Target, a copper-binding protein: MKIAKIVTHFAAATFALTAVNGAMAQSHDHGNHAPTAIAGQETTMSDGEVKKVDKDTGRLTIKHGPLENLGMPGMTMVFGVKDASALDALKAGDKIKFVAEKLEGRYVVTQLAVQK

Starting antibody Fv (heavy chain H:, light chain L:, each numbered sequentially; target residues have no prefix): VH: EVQLVQSGAEVKKPGASVKVSCKASGYDLDMDFMHWVRQAPGQGLEWIGYIIADIGEATYRRKFQGRVTMTADTSTSTVYMELSSLRSEDTAVYYCARPEANGGSPEFAYWGQGTLVTVSS VL: DVQVTQSPSSLSASVGDRVTITCRSSQSPSSPNEIVLVSWYLHKPGKAPQLLIYETSIRASGVPDRFSGSGSGTDFTLTISSLQPEDFATYYCQQVRWDTITFGQGTKVEIK

The predicted pose of the binder on its target:
């Protein structure tokens, strides 16, 4: 049995607005977002390709471009997911736009949109 | 505690292939990423590539493309690196290395003990 | 291909000295503004490399606080604030960009 404590339930209390962002993987409300008041983190999403969806541990393996908000280059790495229900809409090979944050030393997807 | 245990030293002739194994044990970590790094005598460290063990997908440094193959057997927690068409300059200590599972980035927190591969005519 | 150059290639120092090693990545084909992430390793003959610093400035578990990392862009630094007898070794920087890892050529730190 392999259980790394991959993603503790992140402290949603830190970013109450981030729960809304993570839950909107279904592309809700794109047009009314004009000046997003959220701390500027929603202004830049990163490109990625889903390599693996791990619903048992609530994790995604993503081959991604640069994560400018985190100072990370393009690479393939494992992320936690803020809203685990977003995993239901994903499969390997999906192209996505996403935002990740470093929460308690771990990388977590907080916003995600599937691309066609 | 995570341990990476590699197969023993090998002596090969030019043109042969070598397959080095790396078995992970100890701490209950995801077997997702395993990297290979080598060091030739008197030289620095050289990254070869990595495999994502669960899906069997590998990425190789361009220099090794076409000569290296990485595979995994997740049922035994073992990763393999095979290098073909060996030359004398492939003589090196070969290391498996992996990131801390919880970090996700490719900093190599865990290293195998190294496998000396000697290629001589 | 990306080049990673460490300076100096070797140095001689005494116990207690402050040692600074630099790691510079080249401007290489995909983007002049490409983000680079750096780790630092200590390597002694007959042993596996040991991670010292990751993500440019974070000390790995169990690494003494005399080791620190800094930098941004293409220039990164490992500093040993007060060299100890066990610190005589070869040091490597490692950069990551676009799923590719490159090590510097190494810096050998020798006793004076």
């Amino acid at each position: 049995m392999k259980i790394a404590k991959i993603v503790t339930h992140f402290a949603a209390a830190t970013f109450a607005l981030t729960a809304v962002n993570g839950a909107m993987a279904q592309s809700h409300d794109h047009g009314n977002h004009a000046p997003t008041a959220i701390a500027g983190q929603e202004t830049t999403m990163s490109d990625g390709e889903v390599k693996k969806v791990d619903k048992d541990t609530g994790r995604l393996t993503i081959k991604h471009g640069p994560l400018e908000n985190l100072g990370m280059p393009g690479m393939t790495m494992v992320f936690g997911v803020k809203d685990a229900s977003a995993l239901d809409a994903l499969k390997a090979g999906d192209k996505i736009k996403f935002v990740a944050e470093k929460l308690e030393g771990r990388y977590v997807v907080t916003q995600l949109a599937v691309q066609k | 505690e995570v341990q990476l245990v590699q197969s023993g030293a090998e002596v090969k002739k030019p043109g042969a292939s070598v397959k080095v194994s790396c078995k992970a044990s100890g701490y209950d970590l995801d077997m997702d990423f395993m990297h290979w790094v080598r060091q030739a005598p008197g030289q620095g460290l050289e990254w070869i590539g990595y495999i994502i063990a669960d899906i069997g997908e590998a990425t190789y440094r361009r220099k090794f493309q076409g000569r290296v193959t990485m595979t995994a057997d997740t049922s035994t927690s073992t990763v393999y690196m095979e290098l073909s068409s060996l030359r004398s300059e492939d003589t090196a200590v070969y290391y498996c290395a992996r990131p801390e599972a919880n970090g996700g980035s490719p900093e190599f927190a865990y290293w195998g003990q190294g496998t000396l591969v000697t290629v001589s005519s | 291909d990306v080049q990673v150059t460490q300076s100096p290639s070797s140095l001689s120092a005494s116990v207690g000295d402050r040692v600074t090693i630099t790691c510079r990545s080249s401007q290489s084909p995909s983007s002049p503004n490409e983000i680079v992430l750096v780790s630092w390793y200590l390597h002694k003959p007959g042993k596996a490399p040991q991670l010292l610093i990751y993500e440019t400035s974070i000390r790995a578990s169990g690494v003494p606080d005399r080791f620190s990392g800094s930098g941004s862009g293409t220039d990164f630094t490992l500093t040993i604030s007060s060299l100890q007898p066990e610190d005589f070794a070869t040091y490597y920087c490692q950069q990551v960009r676009w799923d590719t890892i490159t090590f510097g050529q190494g810096t050998k730190v020798e006793i004076k």

All structures, and all verdicts on whether binding rises, falls or holds, are computed rather than measured.

## Round 1: H:D30

What is the net effect of H:D30->N on binding?

Prediction: No net effect, so the starting design remains the running best. In CDR-H1, the aspartate forms a salt bridge with R59 but also lies near the target's negative D54. Neutral asparagine only grazes these residues and K52. Losing an attraction and a repulsion together may roughly cancel out.

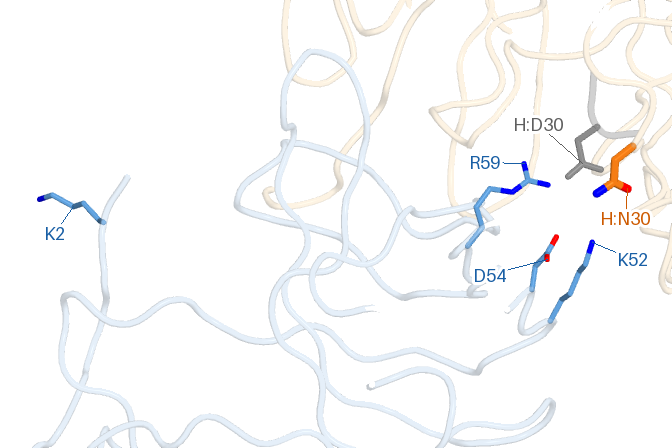
H:D30->N near K52, D54 and R59, with the old side chain gray, the new one orange and target residues blue. Dashes in these pictures mark polar contacts in a single prediction; only those that persist from model to model count as bonds in the text.

## Round 2: H:F33 and H:I55

Is the variant with H:F33->D and H:I55->L worse at binding than the running best?

Prediction: Yes, far worse. H:F33 in CDR-H1 rests against T61, T76 and V78, while H:I55 in CDR-H2 skims K51 and K52. The variant cannot be placed reliably on the target. Burying a charge where a ring sat is plausibly costly, though neither substitution is tested alone.

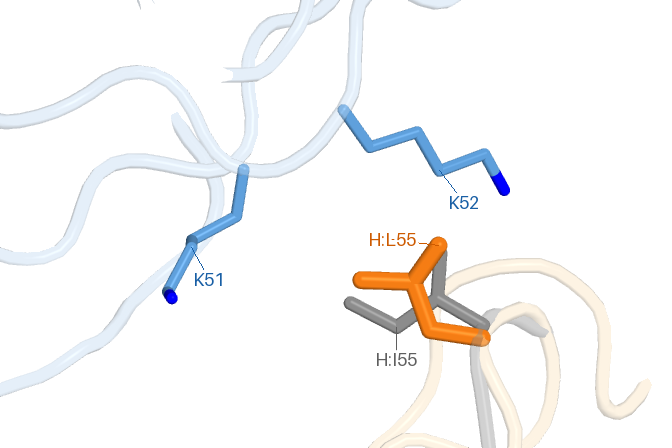
H:I55->L near K51 and K52, with the variant laid onto the earlier pose.

## Round 3: H:D28 and H:G103

If I introduce H:D28->Y and H:G103->L, does binding go down?

Prediction: No, it holds steady. Neither residue at H:28 keeps contact with the target. In CDR-H3, glycine brushes M77, whereas leucine brushes V78 and Y107 in a shifted pose. The added bulk apparently finds little to grip.

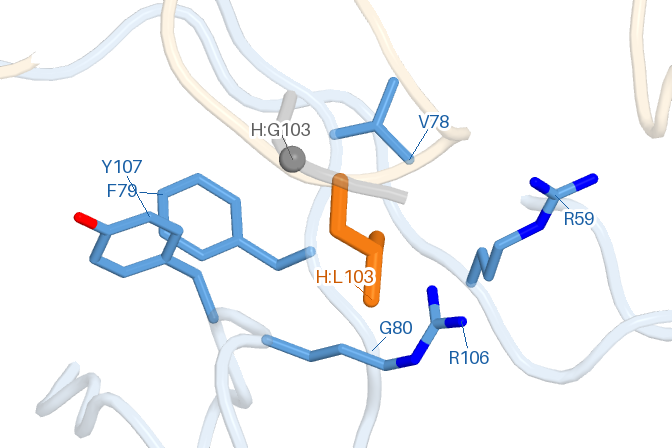
H:G103->L near V78 and Y107, with the old binder laid onto the new pose.

## Round 4: H:D28 and H:D32

Should I expect H:D28->W with H:D32->I to boost binding?

Prediction: No, expect no change. H:28 still has no lasting partner. H:32 trades a salt bridge with K52 for packing against V78, and H:D30 no longer lies close to the like charge of D54. These changes may offset one another.

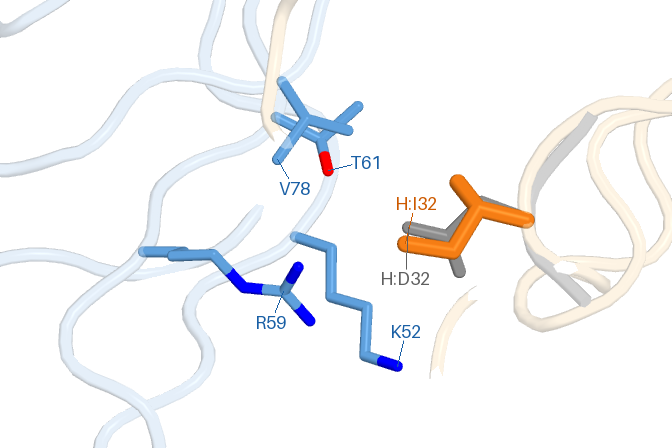
H:D32->I with K52, R59, T61 and V78.

## Round 5: L:R97

Would L:R97->I make a stronger or a weaker candidate for binding?

Prediction: Neither; it seems equivalent. This CDR-L3 arginine only just reaches P73, and isoleucine makes no consistent contact. The side chain probably contributes little in either form.

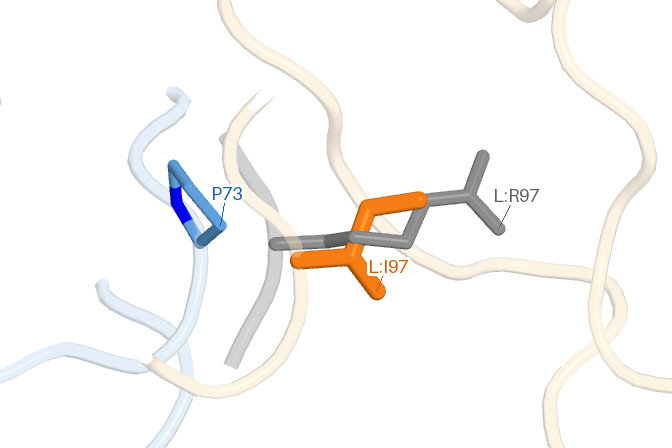
L:R97->I near P73.

## Round 6: H:D28 and H:F33

Should the variant with H:D28->N and H:F33->S bind worse than the running best?

Prediction: Yes, much worse. H:28 stays out of contact, and serine loses all of the phenylalanine's packing on T61, T76 and V78. The pose moves, bringing H:I52 against T76 but breaking the salt bridges from H:D30 to R59 and H:D32 to K52. Since other H:28 replacements are tolerated, the missing ring is the likelier cause.

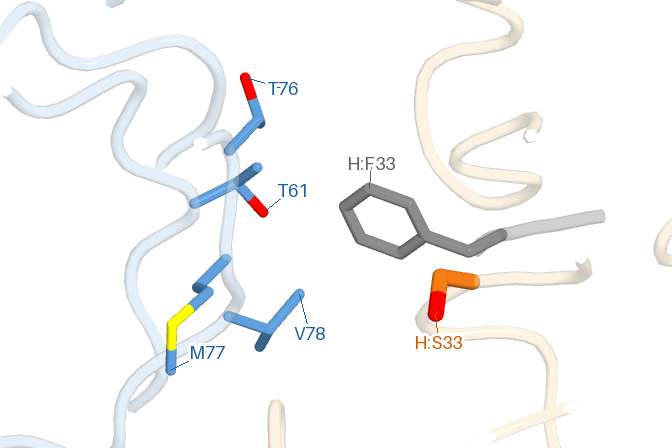
H:F33->S with T61, T76, M77 and V78.

## Round 7: H:P106 and L:V96

What is the net effect on binding of H:P106->A together with L:V96->N?

Prediction: A net loss. The CDR-H3 proline lies against M75 and the CDR-L3 valine against P73. Alanine loses its contact, and polar asparagine scarcely reaches P73. Three other contacts disappear: H:D30 with R59, H:F33 with V78, and L:I35 with E68. Poorer cover of the nonpolar P73 and M75 patch could explain the decline, but each substitution's share is unknown.

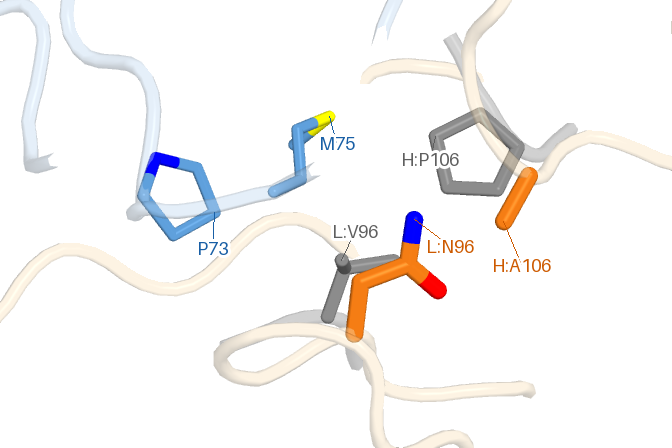
L:V96->N and H:P106->A with P73 and M75.

## Round 8: H:D28 and H:E57

Is the variant with H:D28->T and H:E57->D worse at binding than the running best?

Prediction: No, they're comparable. H:28 again has no steady partner. In CDR-H2, aspartate keeps the glutamate's salt bridge with K51 as the pose adjusts, suggesting that either length of acidic side chain can serve.

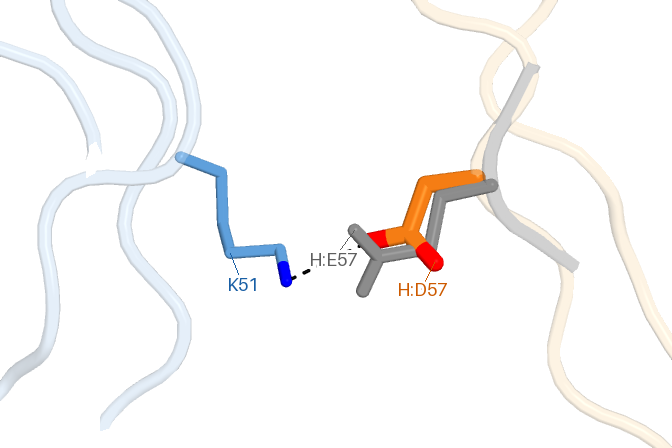
H:E57->D beside K51.

## Round 9: H:G103

If I introduce H:G103->R, does binding go down?

Prediction: No, it stays level. Glycine's faint contact with M77 goes, and arginine finds no lasting replacement. As with leucine earlier, there seems to be room for a side chain but no reward for it.

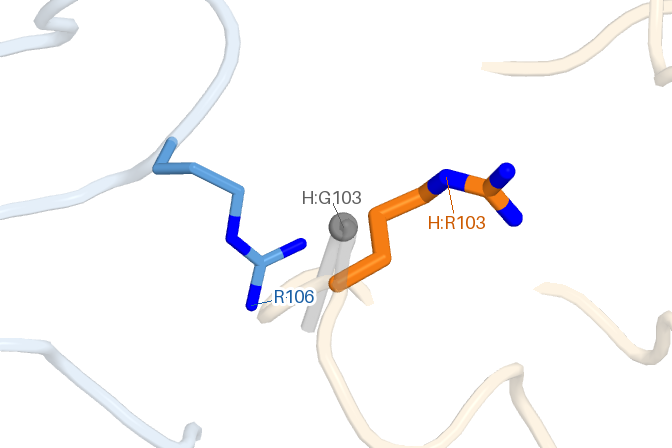
H:G103->R near the target's R106.

## Round 10: H:E57 and L:L37

Should I expect H:E57->D with L:L37->Y to boost binding?

Prediction: No, expect a decline. The K51 salt bridge survives. In CDR-L1, tyrosine extends leucine's packing on P73 to M72 and M75, and H:S105 also meets M75. Yet the three contacts lost elsewhere in round 7 vanish again. Since H:E57->D is tolerated in round 8, the bulky tyrosine is the likelier cause, perhaps gaining local contact at the expense of the wider fit.

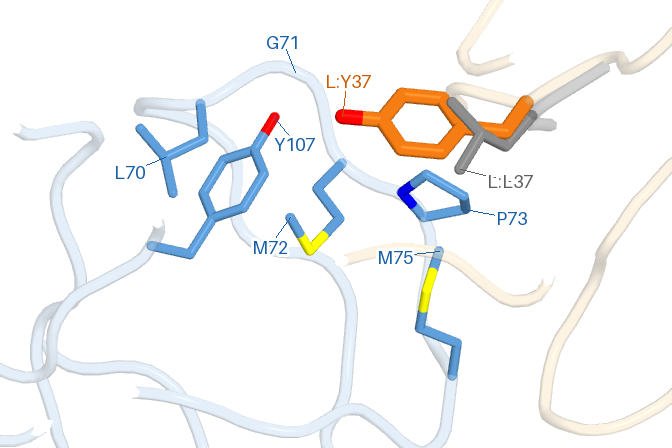
L:L37->Y near M72, P73 and M75, with the old binder laid onto the new pose.

## Round 11: H:D32 and H:F33

Would H:D32->N with H:F33->Y make a stronger or a weaker candidate?

Prediction: Far weaker, it seems. The original pair supplies a salt bridge to K52 and packing on T61, T76 and V78; the variant yields no trustworthy pose. Removing the H:32 charge is tolerated in round 4, so the site may lack room for tyrosine's hydroxyl, although asparagine could also contribute.

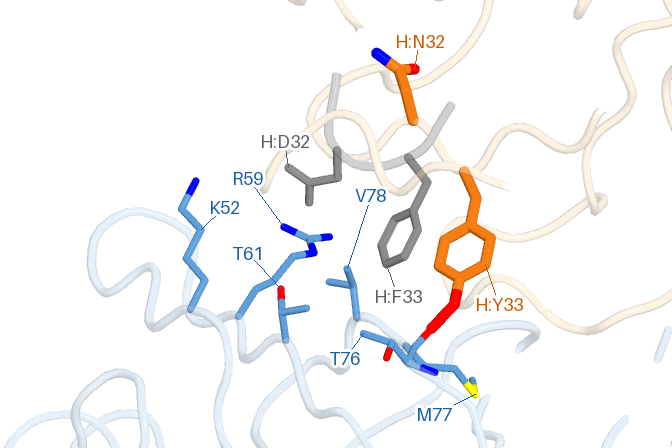
H:F33->Y and H:D32->N with K52, T61, T76 and V78.

## Round 12: L:I35

Should the L:I35->Y variant bind worse than the running best?

Prediction: No, it should bind better, and it becomes the running best. This CDR-L1 isoleucine lies against E68, G71, M72 and P73. Tyrosine keeps those contacts, reaches P66 and hydrogen-bonds to E68. Elsewhere, L:L37 gains M75 and H:D30 gains a backbone hydrogen bond with K52. A broad ring with a polar tip appears to suit this surface, enough to outweigh the lost salt bridges of H:D30 and H:D32.

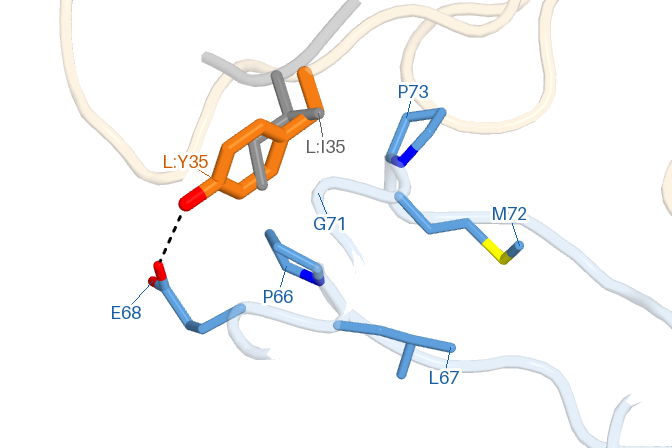
L:I35->Y with P66, E68, G71, M72 and P73.

## Round 13: L:Y35 and L:L37

What is the net effect on binding when the running best takes L:Y35->T and L:L37->K?

Prediction: A large net loss. Tyrosine's contacts between P66 and P73 disappear, as does leucine's packing on P73 and M75. In the altered pose, L:W98 and H:I52 gain packing, but H:F33 and H:Y50 let go of T76. Threonine is probably too small, and lysine too polar, to cover this patch, though their effects are not separated.

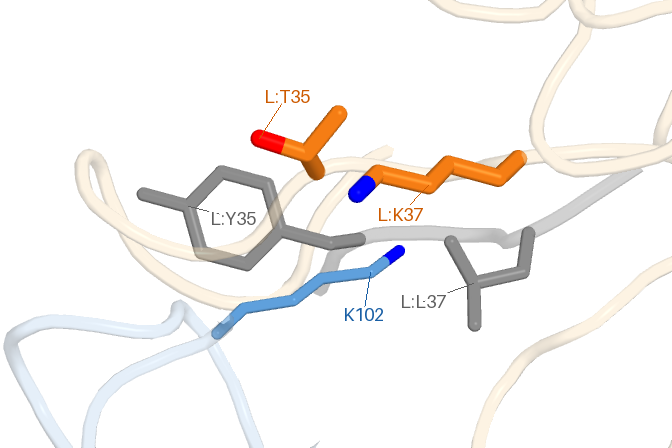
L:Y35->T and L:L37->K with K102, the old binder laid onto the new pose.

## Round 14: H:I52

Is the H:I52->V variant worse at binding than the running best?

Prediction: Yes, worse. The CDR-H2 isoleucine lightly touches T61 and T76, while the shorter valine holds neither. The pose shifts, and hydrogen bonds between H:Y50 and T76 and between H:D30 and K52 are lost. Despite its faint contact, isoleucine may help seat its neighbours.

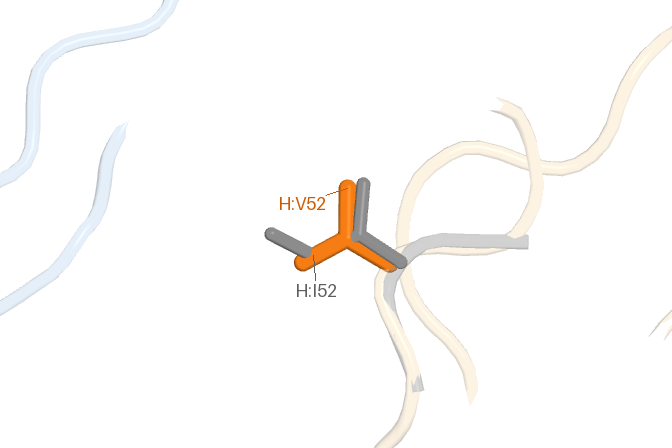
H:I52->V, with the old binder laid onto the new pose and no target residue close enough to draw.

## Round 15: H:M31 and L:W98

If I introduce H:M31->N and L:W98->D, does binding go down?

Prediction: No, it goes up, and both substitutions join L:Y35 in the running best. In CDR-H1, asparagine gives up methionine's packing on R59. In CDR-L3, aspartate keeps tryptophan's hydrogen bond with G74, which runs between backbones and needs no particular side chain. The pose shifts and H:D30 loses its bond with K52. These contacts do not explain the gain, and neither substitution can be credited alone.

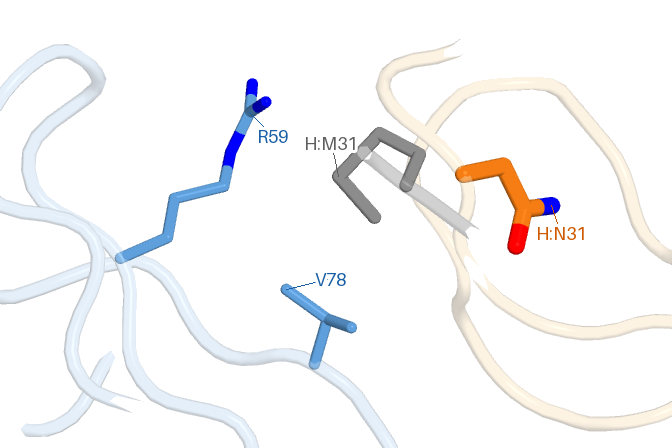
H:M31->N near R59 and V78.

## Round 16: L:I58

Should I expect L:I58->D to boost binding?

Prediction: No, expect no change; the running best stays. In CDR-L2, a glancing contact with K102 becomes a salt bridge. As the pose moves, H:I55 meets K52 and L:Y35 regains a hydrogen bond to E68. The cost of stripping water from the new charge may cancel these gains.

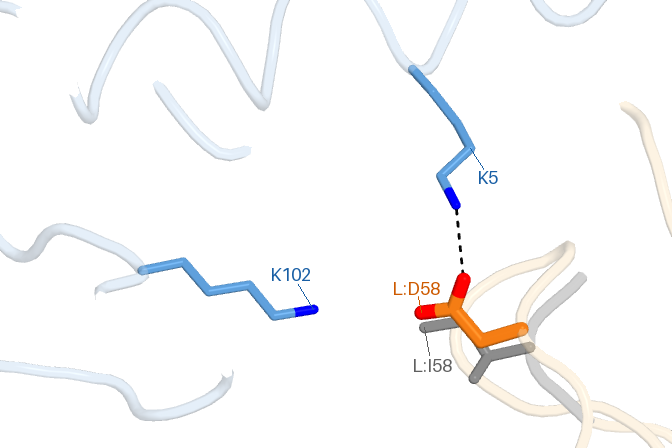
L:I58->D with K5 and K102.

## What the predictions favor

The best design overall comes from round 15. It carries L:I35->Y, H:M31->N and L:W98->D, has a confidently modelled interface, and is predicted to bind far better than the start.

Final sequence: VH: EVQLVQSGAEVKKPGASVKVSCKASGYDLDNDFMHWVRQAPGQGLEWIGYIIADIGEATYRRKFQGRVTMTADTSTSTVYMELSSLRSEDTAVYYCARPEANGGSPEFAYWGQGTLVTVSS VL: DVQVTQSPSSLSASVGDRVTITCRSSQSPSSPNEYVLVSWYLHKPGKAPQLLIYETSIRASGVPDRFSGSGSGTDFTLTISSLQPEDFATYYCQQVRDDTITFGQGTKVEIK

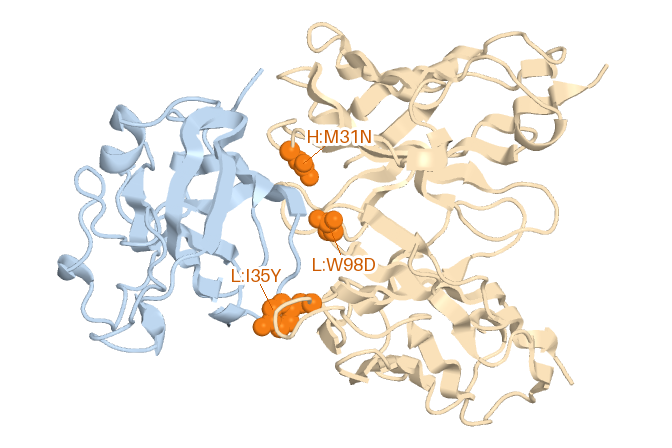
The whole final complex, with the target pale blue, the binder pale orange and side chains that differ from the start as orange spheres.

The predictions favor phenylalanine at H:33 against T61 and T76, supported by isoleucine at H:52 and a hydrogen bond from H:Y50 to T76. Across the target's stretch from P66 to M75, they favor tyrosine at L:35 and moderately sized nonpolar residues at L:37, L:96 and H:106. L:D98 and L:D99 hold G74 through their backbones, and the pairing of L:D98 with H:N31 is worth keeping, although its benefit is unexplained.

Acidic side chains meet the target's lysines in the final model: H:D30 pairs with K5, H:D32 and H:D54 with K52, H:E57 with K51, and L:E55 with K102. Another acid near K102 brings no predicted gain, nor do the replacements tried at H:28, H:103 and L:97.

The predictions argue against shortening H:I52 and, on the evidence of paired substitutions, against replacing H:F33 even with tyrosine, putting bulk or charge at L:37, or leaving P73 and M75 to small or polar side chains.